Substitutions in a minibinder against human Brother of CDO

The target is a fibronectin type-III domain of human Brother of CDO.

Target sequence: APIILSSPRTSKTDSYELVWRPRHEGSGRAPILYYVVKHRKVTNSSDDWTISGIPANQHRLTLTRLDPGSLYEVEMAAYNCAGEGQTAMVTFRTGRRP

Starting minibinder sequence: SKKKKLRKFLKKVARKLIKQADEQEKLFAKGKVGVFEFKLRDVKAMGPKLLKAAKDFRKNKFKYAKAKDSKGFNKSANDFKKALKDFIKSQ

The two are predicted to dock like this:
Amino acid sequence: APIILSSPRTSKTDSYELVWRPRHEGSGRAPILYYVVKHRKVTNSSDDWTISGIPANQHRLTLTRLDPGSLYEVEMAAYNCAGEGQTAMVTFRTGRRP
Amino acid sequence: SKKKKLRKFLKKVARKLIKQADEQEKLFAKGKVGVFEFKLRDVKAMGPKLLKAAKDFRKNKFKYAKAKDSKGFNKSANDFKKALKDFIKSQ
């Protein structure tokens, strides 16, 4: 799983910067091809994930157009030629509107 | 009606995805690969064919960009855009 470095808190009301470092998994040392980051507002809906494909040389992603004062769940994994690696997770809450 | 509003909304989503694919082609022409994103709920509502096409394009663009295979990259983008355009026509 990638190692998530960003804090689970932000004062920003509509964005969150996710930051991570790569971790190669298993006995395979195949290069990472890309990351998939999924995020959603924590609600009763099960299908509201936003799914982002991220180039392998990028280790941060700003999630934008978020609702203020809201709880968000993030899941991410690295992909190589063998497929999906293990999932990393973080939860954060956006700031409230003044 | 709810069905009419949903069809109009999904057509808007499909058009935005076409724009994203166009932007990915522009980035590739500059030797770059960008972020590609979609909402799972919206693409699922377009049907399993479009969901597979979105996942395929996500994977294939990185594969072909790493290999510096412009024919593969452009075909992958065009296949995805054609699937989206066919969806729009069907609504």

All structures and binding outcomes described here come from computation, not from measurement.

The first variant makes F36Y and F38Y in the binder's first strand and is predicted to bind more weakly than the starting design, the initial incumbent. In that design, the backbones of F36 and F38 hydrogen-bond to those of target G53 and I51, respectively, and F38 also packs against I51. The variant cannot be placed on the target with confidence. An added hydroxyl may be costly to bury, though either tyrosine could be responsible.

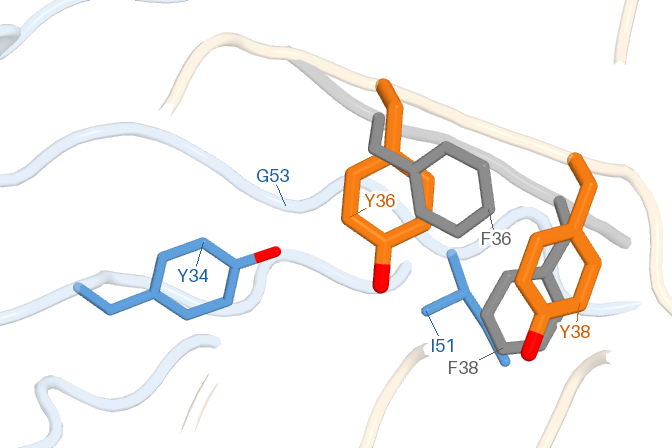
F36Y and F38Y near target Y34, I51 and G53, with old side chains in gray, new ones in orange and target residues in blue. Dashes in these pictures mark polar contacts in a single prediction; some don't hold up in repeat predictions, and the text doesn't count them.

Combining V33W with L40I gives what is expected to be a much weaker binder. In the incumbent, loop residue V33 rests on target P55, while L40, in the second helix, contacts target W49 and I51 and makes a backbone hydrogen bond to W49. No reliable binding mode emerges for the variant. Either the bulk of tryptophan or isoleucine's branching close to the backbone might disturb the fit.

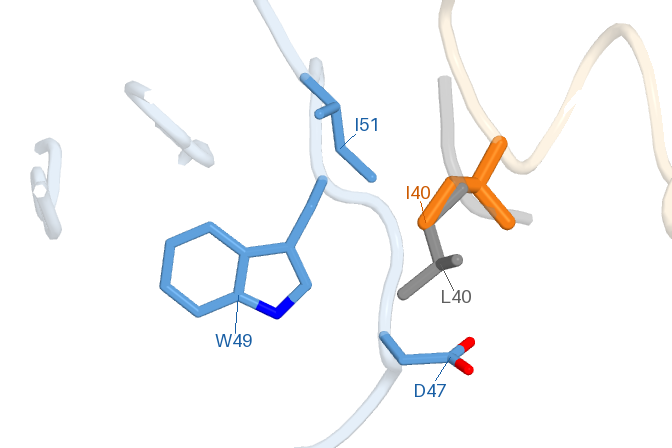
L40I beside target D47, W49 and I51.

K59L, in the binder's third helix, comes out far behind in the prediction. The incumbent's lysine lies against target Y34, whereas leucine leaves the complex without a dependable model. A hydrophobic residue might seem a natural partner for a tyrosine ring, but this position may need a long, flexible chain with a charged end.

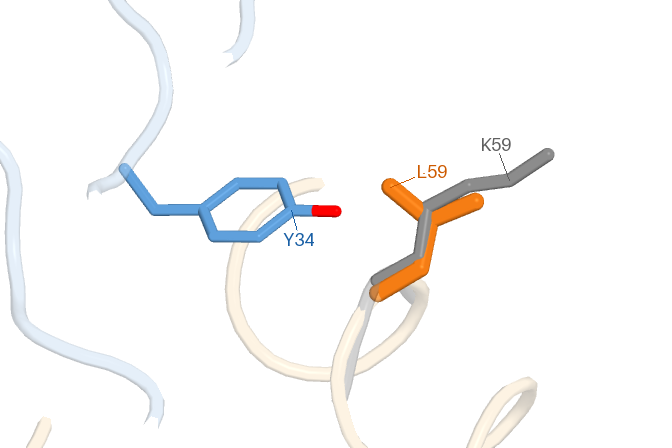
K59L and target Y34.

With F36S and K39M, the design is predicted to bind far more weakly. Binder F36 pairs with target G53 through its backbone, and K39, on the same strand, only grazes target W49 and T50. The variant's position on the target is uncertain. Serine retains the backbone groups needed for pairing, so any harm from it may reflect lost support from the ring; the effect of methionine cannot be separated.

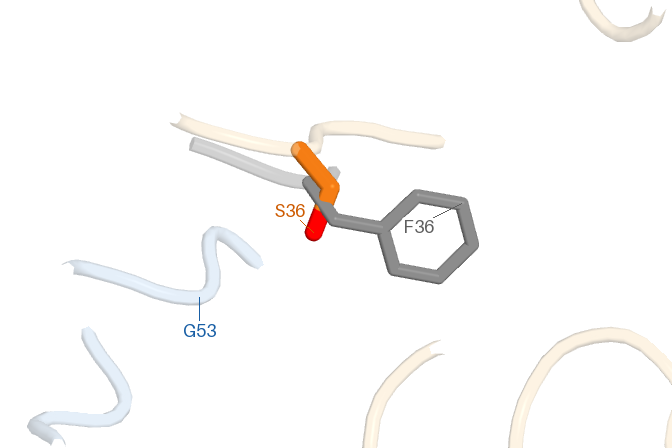
F36S next to target G53.

The pair F38V and K59I falls well behind the incumbent in the prediction. The original F38 packs on target I51 and K59 on target Y34, but the variant has no trustworthy docked arrangement. Valine suits strands yet offers less packing surface than phenylalanine. Isoleucine removes the charge at binder position 59, as leucine does, so both substitutions are plausible causes.

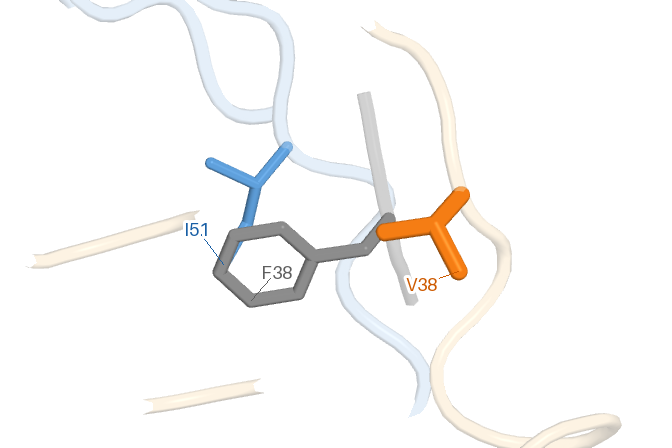
F38V beside target I51.

A variant carrying V33P and R58E is expected to be a weaker binder. In the incumbent, V33 touches target P55, and R58 extends from the third helix to target V36 and G53. The new contacts cannot be assigned reliably. Proline constrains the loop, and glutamate brings a shorter, negatively charged chain to a largely nonpolar patch; either could be unfavorable.

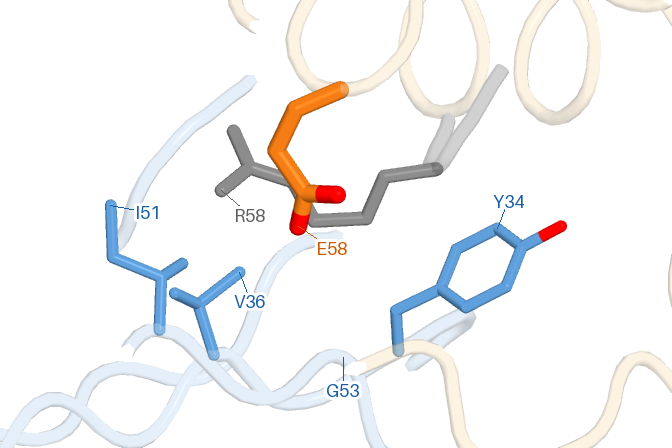
R58E among target Y34, V36, I51 and G53.

Introducing F36T and F38I together yields a design predicted to bind much more weakly. Both replace phenylalanines whose backbones pair with the target strand, at G53 and I51, and the prediction settles on no convincing complex. Since threonine and isoleucine both favor strands, that preference alone appears insufficient to stand in for the rings.

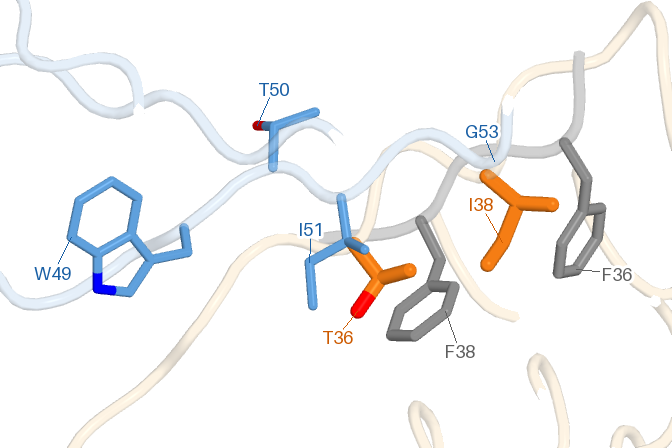
F36T and F38I opposite target W49, T50, I51 and G53.

F36W on its own is expected to make a far weaker binder. The incumbent's F36 meets the target through its backbone bond to G53, which tryptophan could in principle also make, yet no credible binding mode is found. That contact does not explain the result. The side chain may help shape the binder itself, in a space that suits phenylalanine more closely than a larger ring.

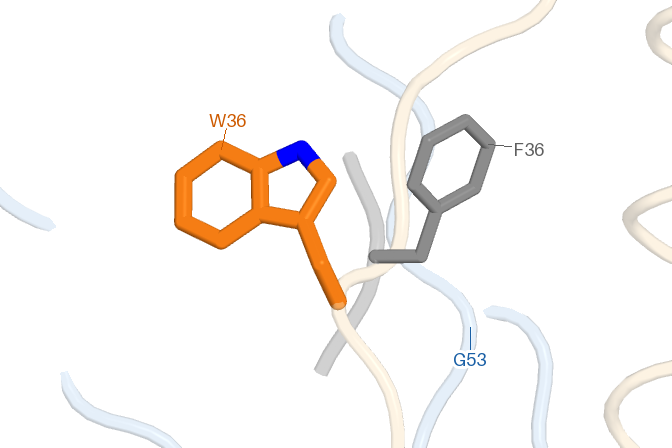
F36W near target G53, with the variant overlaid on the earlier design's pose.

The conservative substitution E37D comes out a long way behind in the prediction. Binder E37 lies across target T50 and S52, while the aspartate variant cannot be positioned reliably. Because the charge is unchanged, the loss more likely reflects the shorter reach of aspartate or its poorer suitability for a strand.

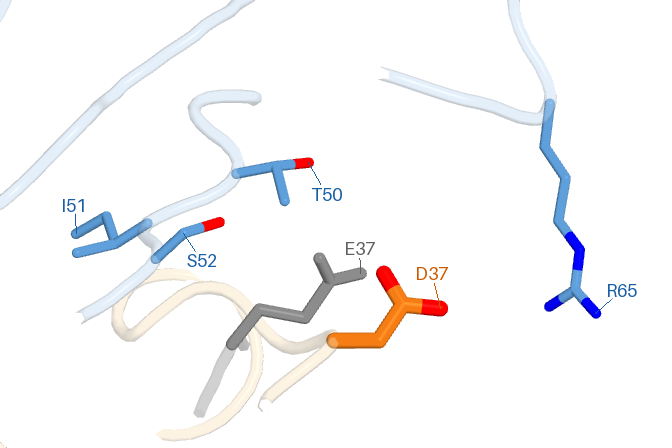
E37D with target T50, I51, S52 and R65, the variant being superimposed on the earlier design's pose.

P48G and A83L together leave predicted binding about the same, and the incumbent is retained. These binder positions lie in the third and fourth helices, respectively, and neither makes sustained contact with the target before or after substitution. Their place outside the interface probably explains why such different side chains are tolerated as a pair.

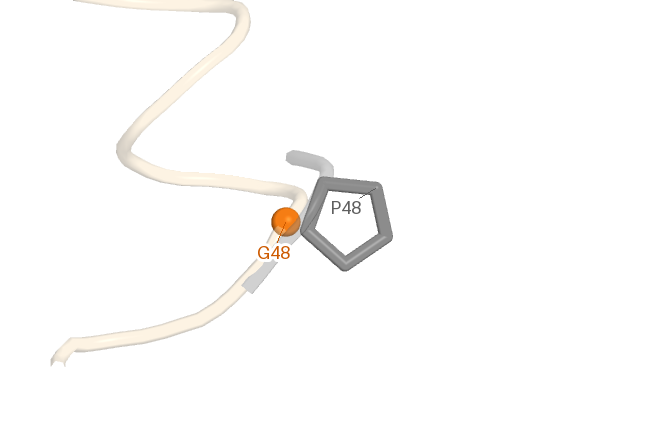
P48G, with no target residue close enough to be drawn.

L40F with F62A is predicted to bind far more weakly. The incumbent's L40 fits against target W49 and I51, and F62, in the third helix, covers target Y34, G53, I54 and P55. The variant has no well-defined placement. Alanine would leave much of that surface uncovered, while phenylalanine might crowd the leucine site, and the two effects are not distinguished.

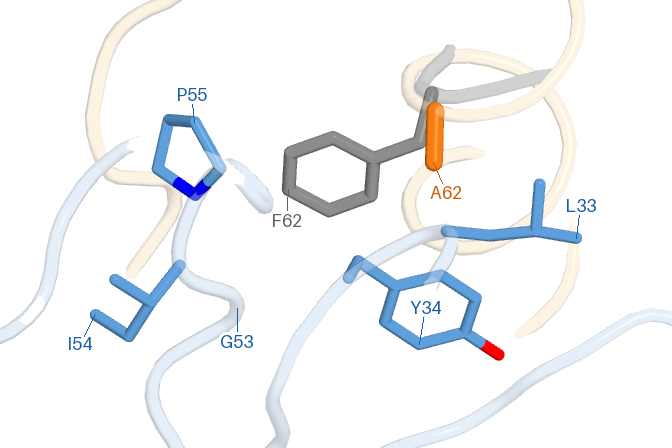
F62A facing target L33, Y34, G53, I54 and P55.

At the same binder positions, L40Q and F62Y also give what is expected to be a much weaker binder. Each adds polarity where the incumbent has hydrophobic packing: an amide near target W49 and I51, and a hydroxyl near target Y34 and P55. With no dependable model of the new complex, a penalty for burying polar groups is only an inference.

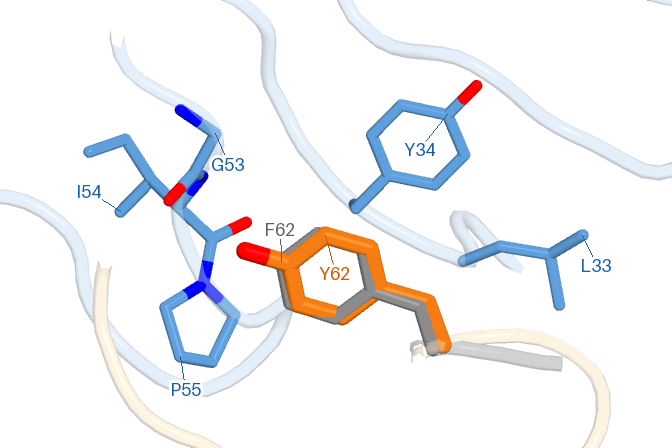
F62Y facing target L33, Y34, G53, I54 and P55.

R41Y, in the binder's second helix, puts the design far behind in the prediction. The arginine lies against target D48, in a loop that also carries D47, and with tyrosine the binding mode becomes uncertain. Losing a flexible, positively charged side chain beside this acidic loop is a likely cause.

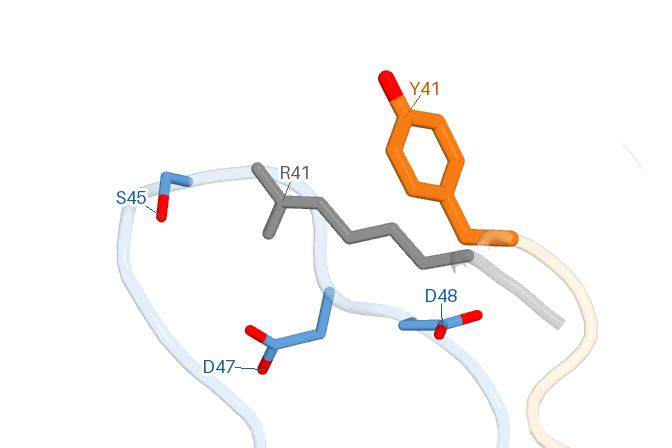
R41Y near target S45, D47 and D48.

The variant with E37Y and F62M is predicted to bind much more weakly. It exchanges the glutamate over target T50 and S52 for a bulky ring, and the ring over target Y34 and G53 to P55 for a flexible chain. Its contacts cannot be established. Either substitution could spoil the shape match, even though methionine remains hydrophobic.

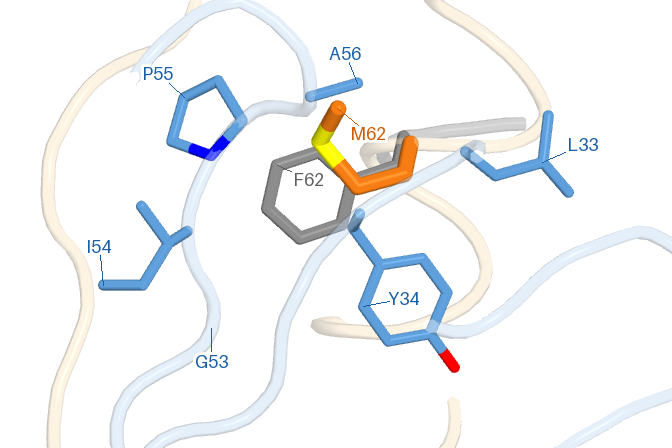
F62M with target L33, Y34 and G53 to A56, the variant being overlaid on the earlier design's pose.

K39N with K66A comes out ahead in the prediction and becomes the incumbent. Whereas binder K39 only brushed target W49 and T50, N39 hydrogen-bonds to target D48 and to the backbone of W49. In the third helix, K66 had packed against target L33, and A66 makes no lasting contact. The short amide seems well placed to extend hydrogen bonding at the end of the paired strand. It is the more evident source of the gain, although neither substitution is tested alone.

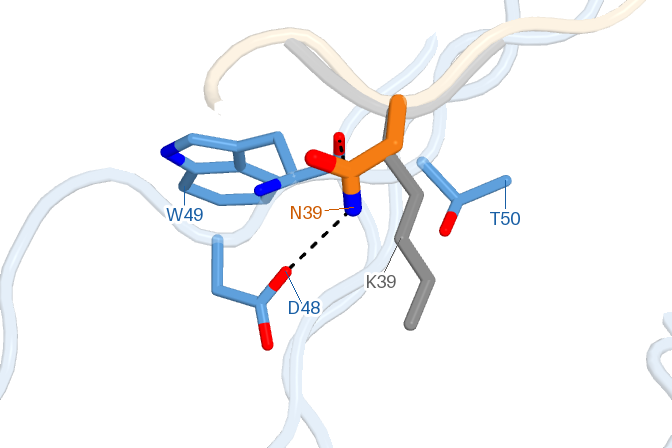
K39N beside target D48, W49 and T50.

Added to this new incumbent, R58M is predicted to bind far more tightly and is carried forward. Arginine contacted target V36 and G53; methionine instead lies along target I51, S52 and G53, the strand with which the binder pairs. Binder E37 also gains a hydrogen bond to target S52 while losing its packing on T50. A flexible, uncharged side chain probably fits this surface without the cost of partly burying a charge, which would also be consistent with the result for the variant containing R58E.

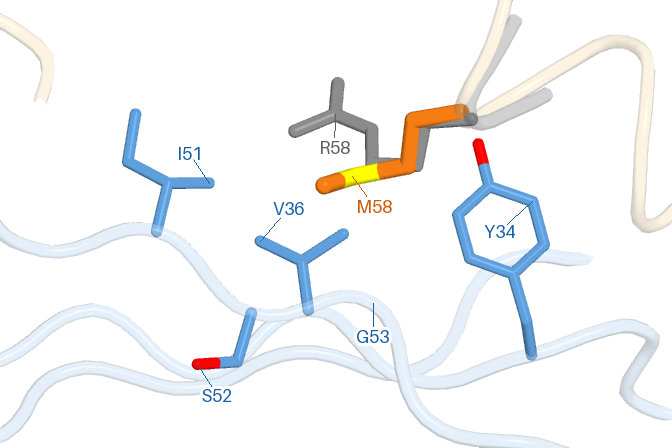
R58M among target Y34, V36, I51, S52 and G53.

N39F together with F62L is expected to be a weaker binder than the incumbent. Binder F39 packs against target D48 and W49 but lacks the hydrogen bonds of asparagine, while L62 reaches the same target residues as F62: Y34, G53, I54 and P55. Elsewhere, binder E37, K44 and M58 gain packing on target T50, D47 and V36, respectively, and binder R41 loses its packing on D48. The added packing apparently does not compensate for the lost polar bonds, the smaller side chain at position 62, or both.

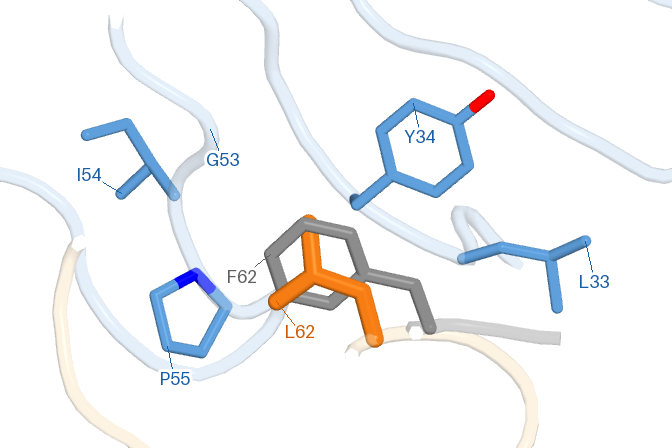
F62L against target L33, Y34, G53, I54 and P55.

K59R comes out about level in the prediction, so the incumbent keeps its lysine. In this background, binder K59 makes only glancing contact with target Y34, and arginine does likewise. Compared with the earlier leucine and isoleucine variants, this suggests that a long, positively charged side chain suits the position, although those were made in the starting design.

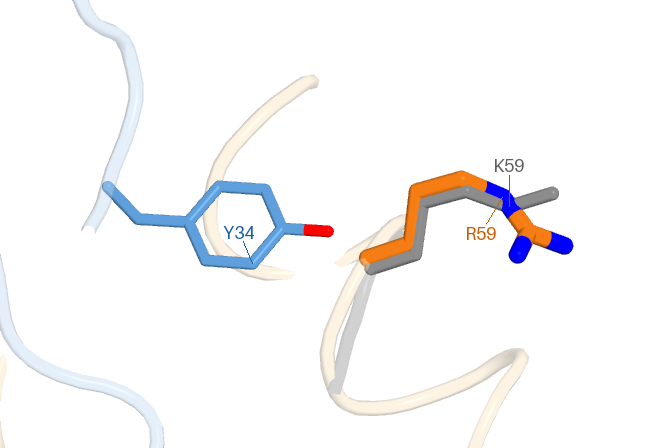
K59R and target Y34.

The best design overall carries K39N, R58M and K66A. It is predicted to bind far more tightly than the starting design, and its interface is modelled with confidence.

Final minibinder sequence: SKKKKLRKFLKKVARKLIKQADEQEKLFAKGKVGVFEFNLRDVKAMGPKLLKAAKDFMKNKFKYAAAKDSKGFNKSANDFKKALKDFIKSQ

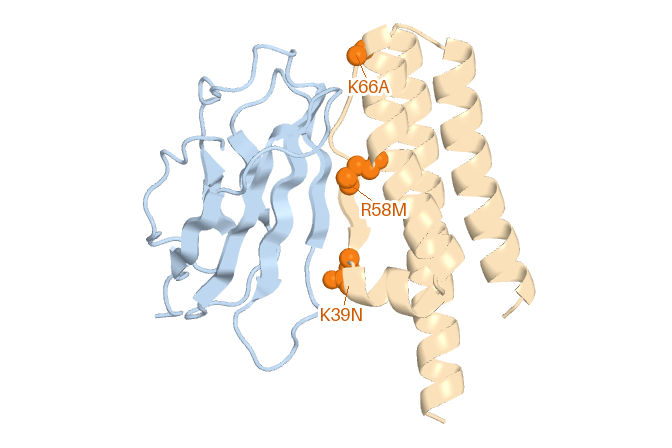
The final complex, with the target in pale blue, the binder in pale orange and side chains that differ from the start as orange spheres.

Against this target, the predictions favor a binder strand that pairs with target W49 to G53 through the backbones of binder F36, F38 and L40. Phenylalanine is preferred at binder position 36, even over tryptophan. Binder F38 and L40 supply hydrophobic packing on target I51 and W49, and V33 and V35 rest on target P55 and I54. From the third helix, the favored residues are a flexible, nonpolar methionine at 58, along target I51 to G53, and phenylalanine at 62, over target Y34 and G53 to P55. Every variant altering binder V33, F38, L40 or F62 falls behind in the prediction, but each carries a second substitution, so these preferences are less certain.

Among the binder's polar positions, the predictions favor glutamate at 37 to reach target S52, asparagine at 39 to bond with target D48 and the W49 backbone, and arginine at 41, which forms a salt bridge with D48 in the final model. Lysine and arginine serve about equally at binder position 59, and the contact of K66 with target L33 appears dispensable. The predictions argue against enlarging binder F36, shortening E37, placing tyrosine at 41 or leucine at 59, or keeping a charged side chain at 58.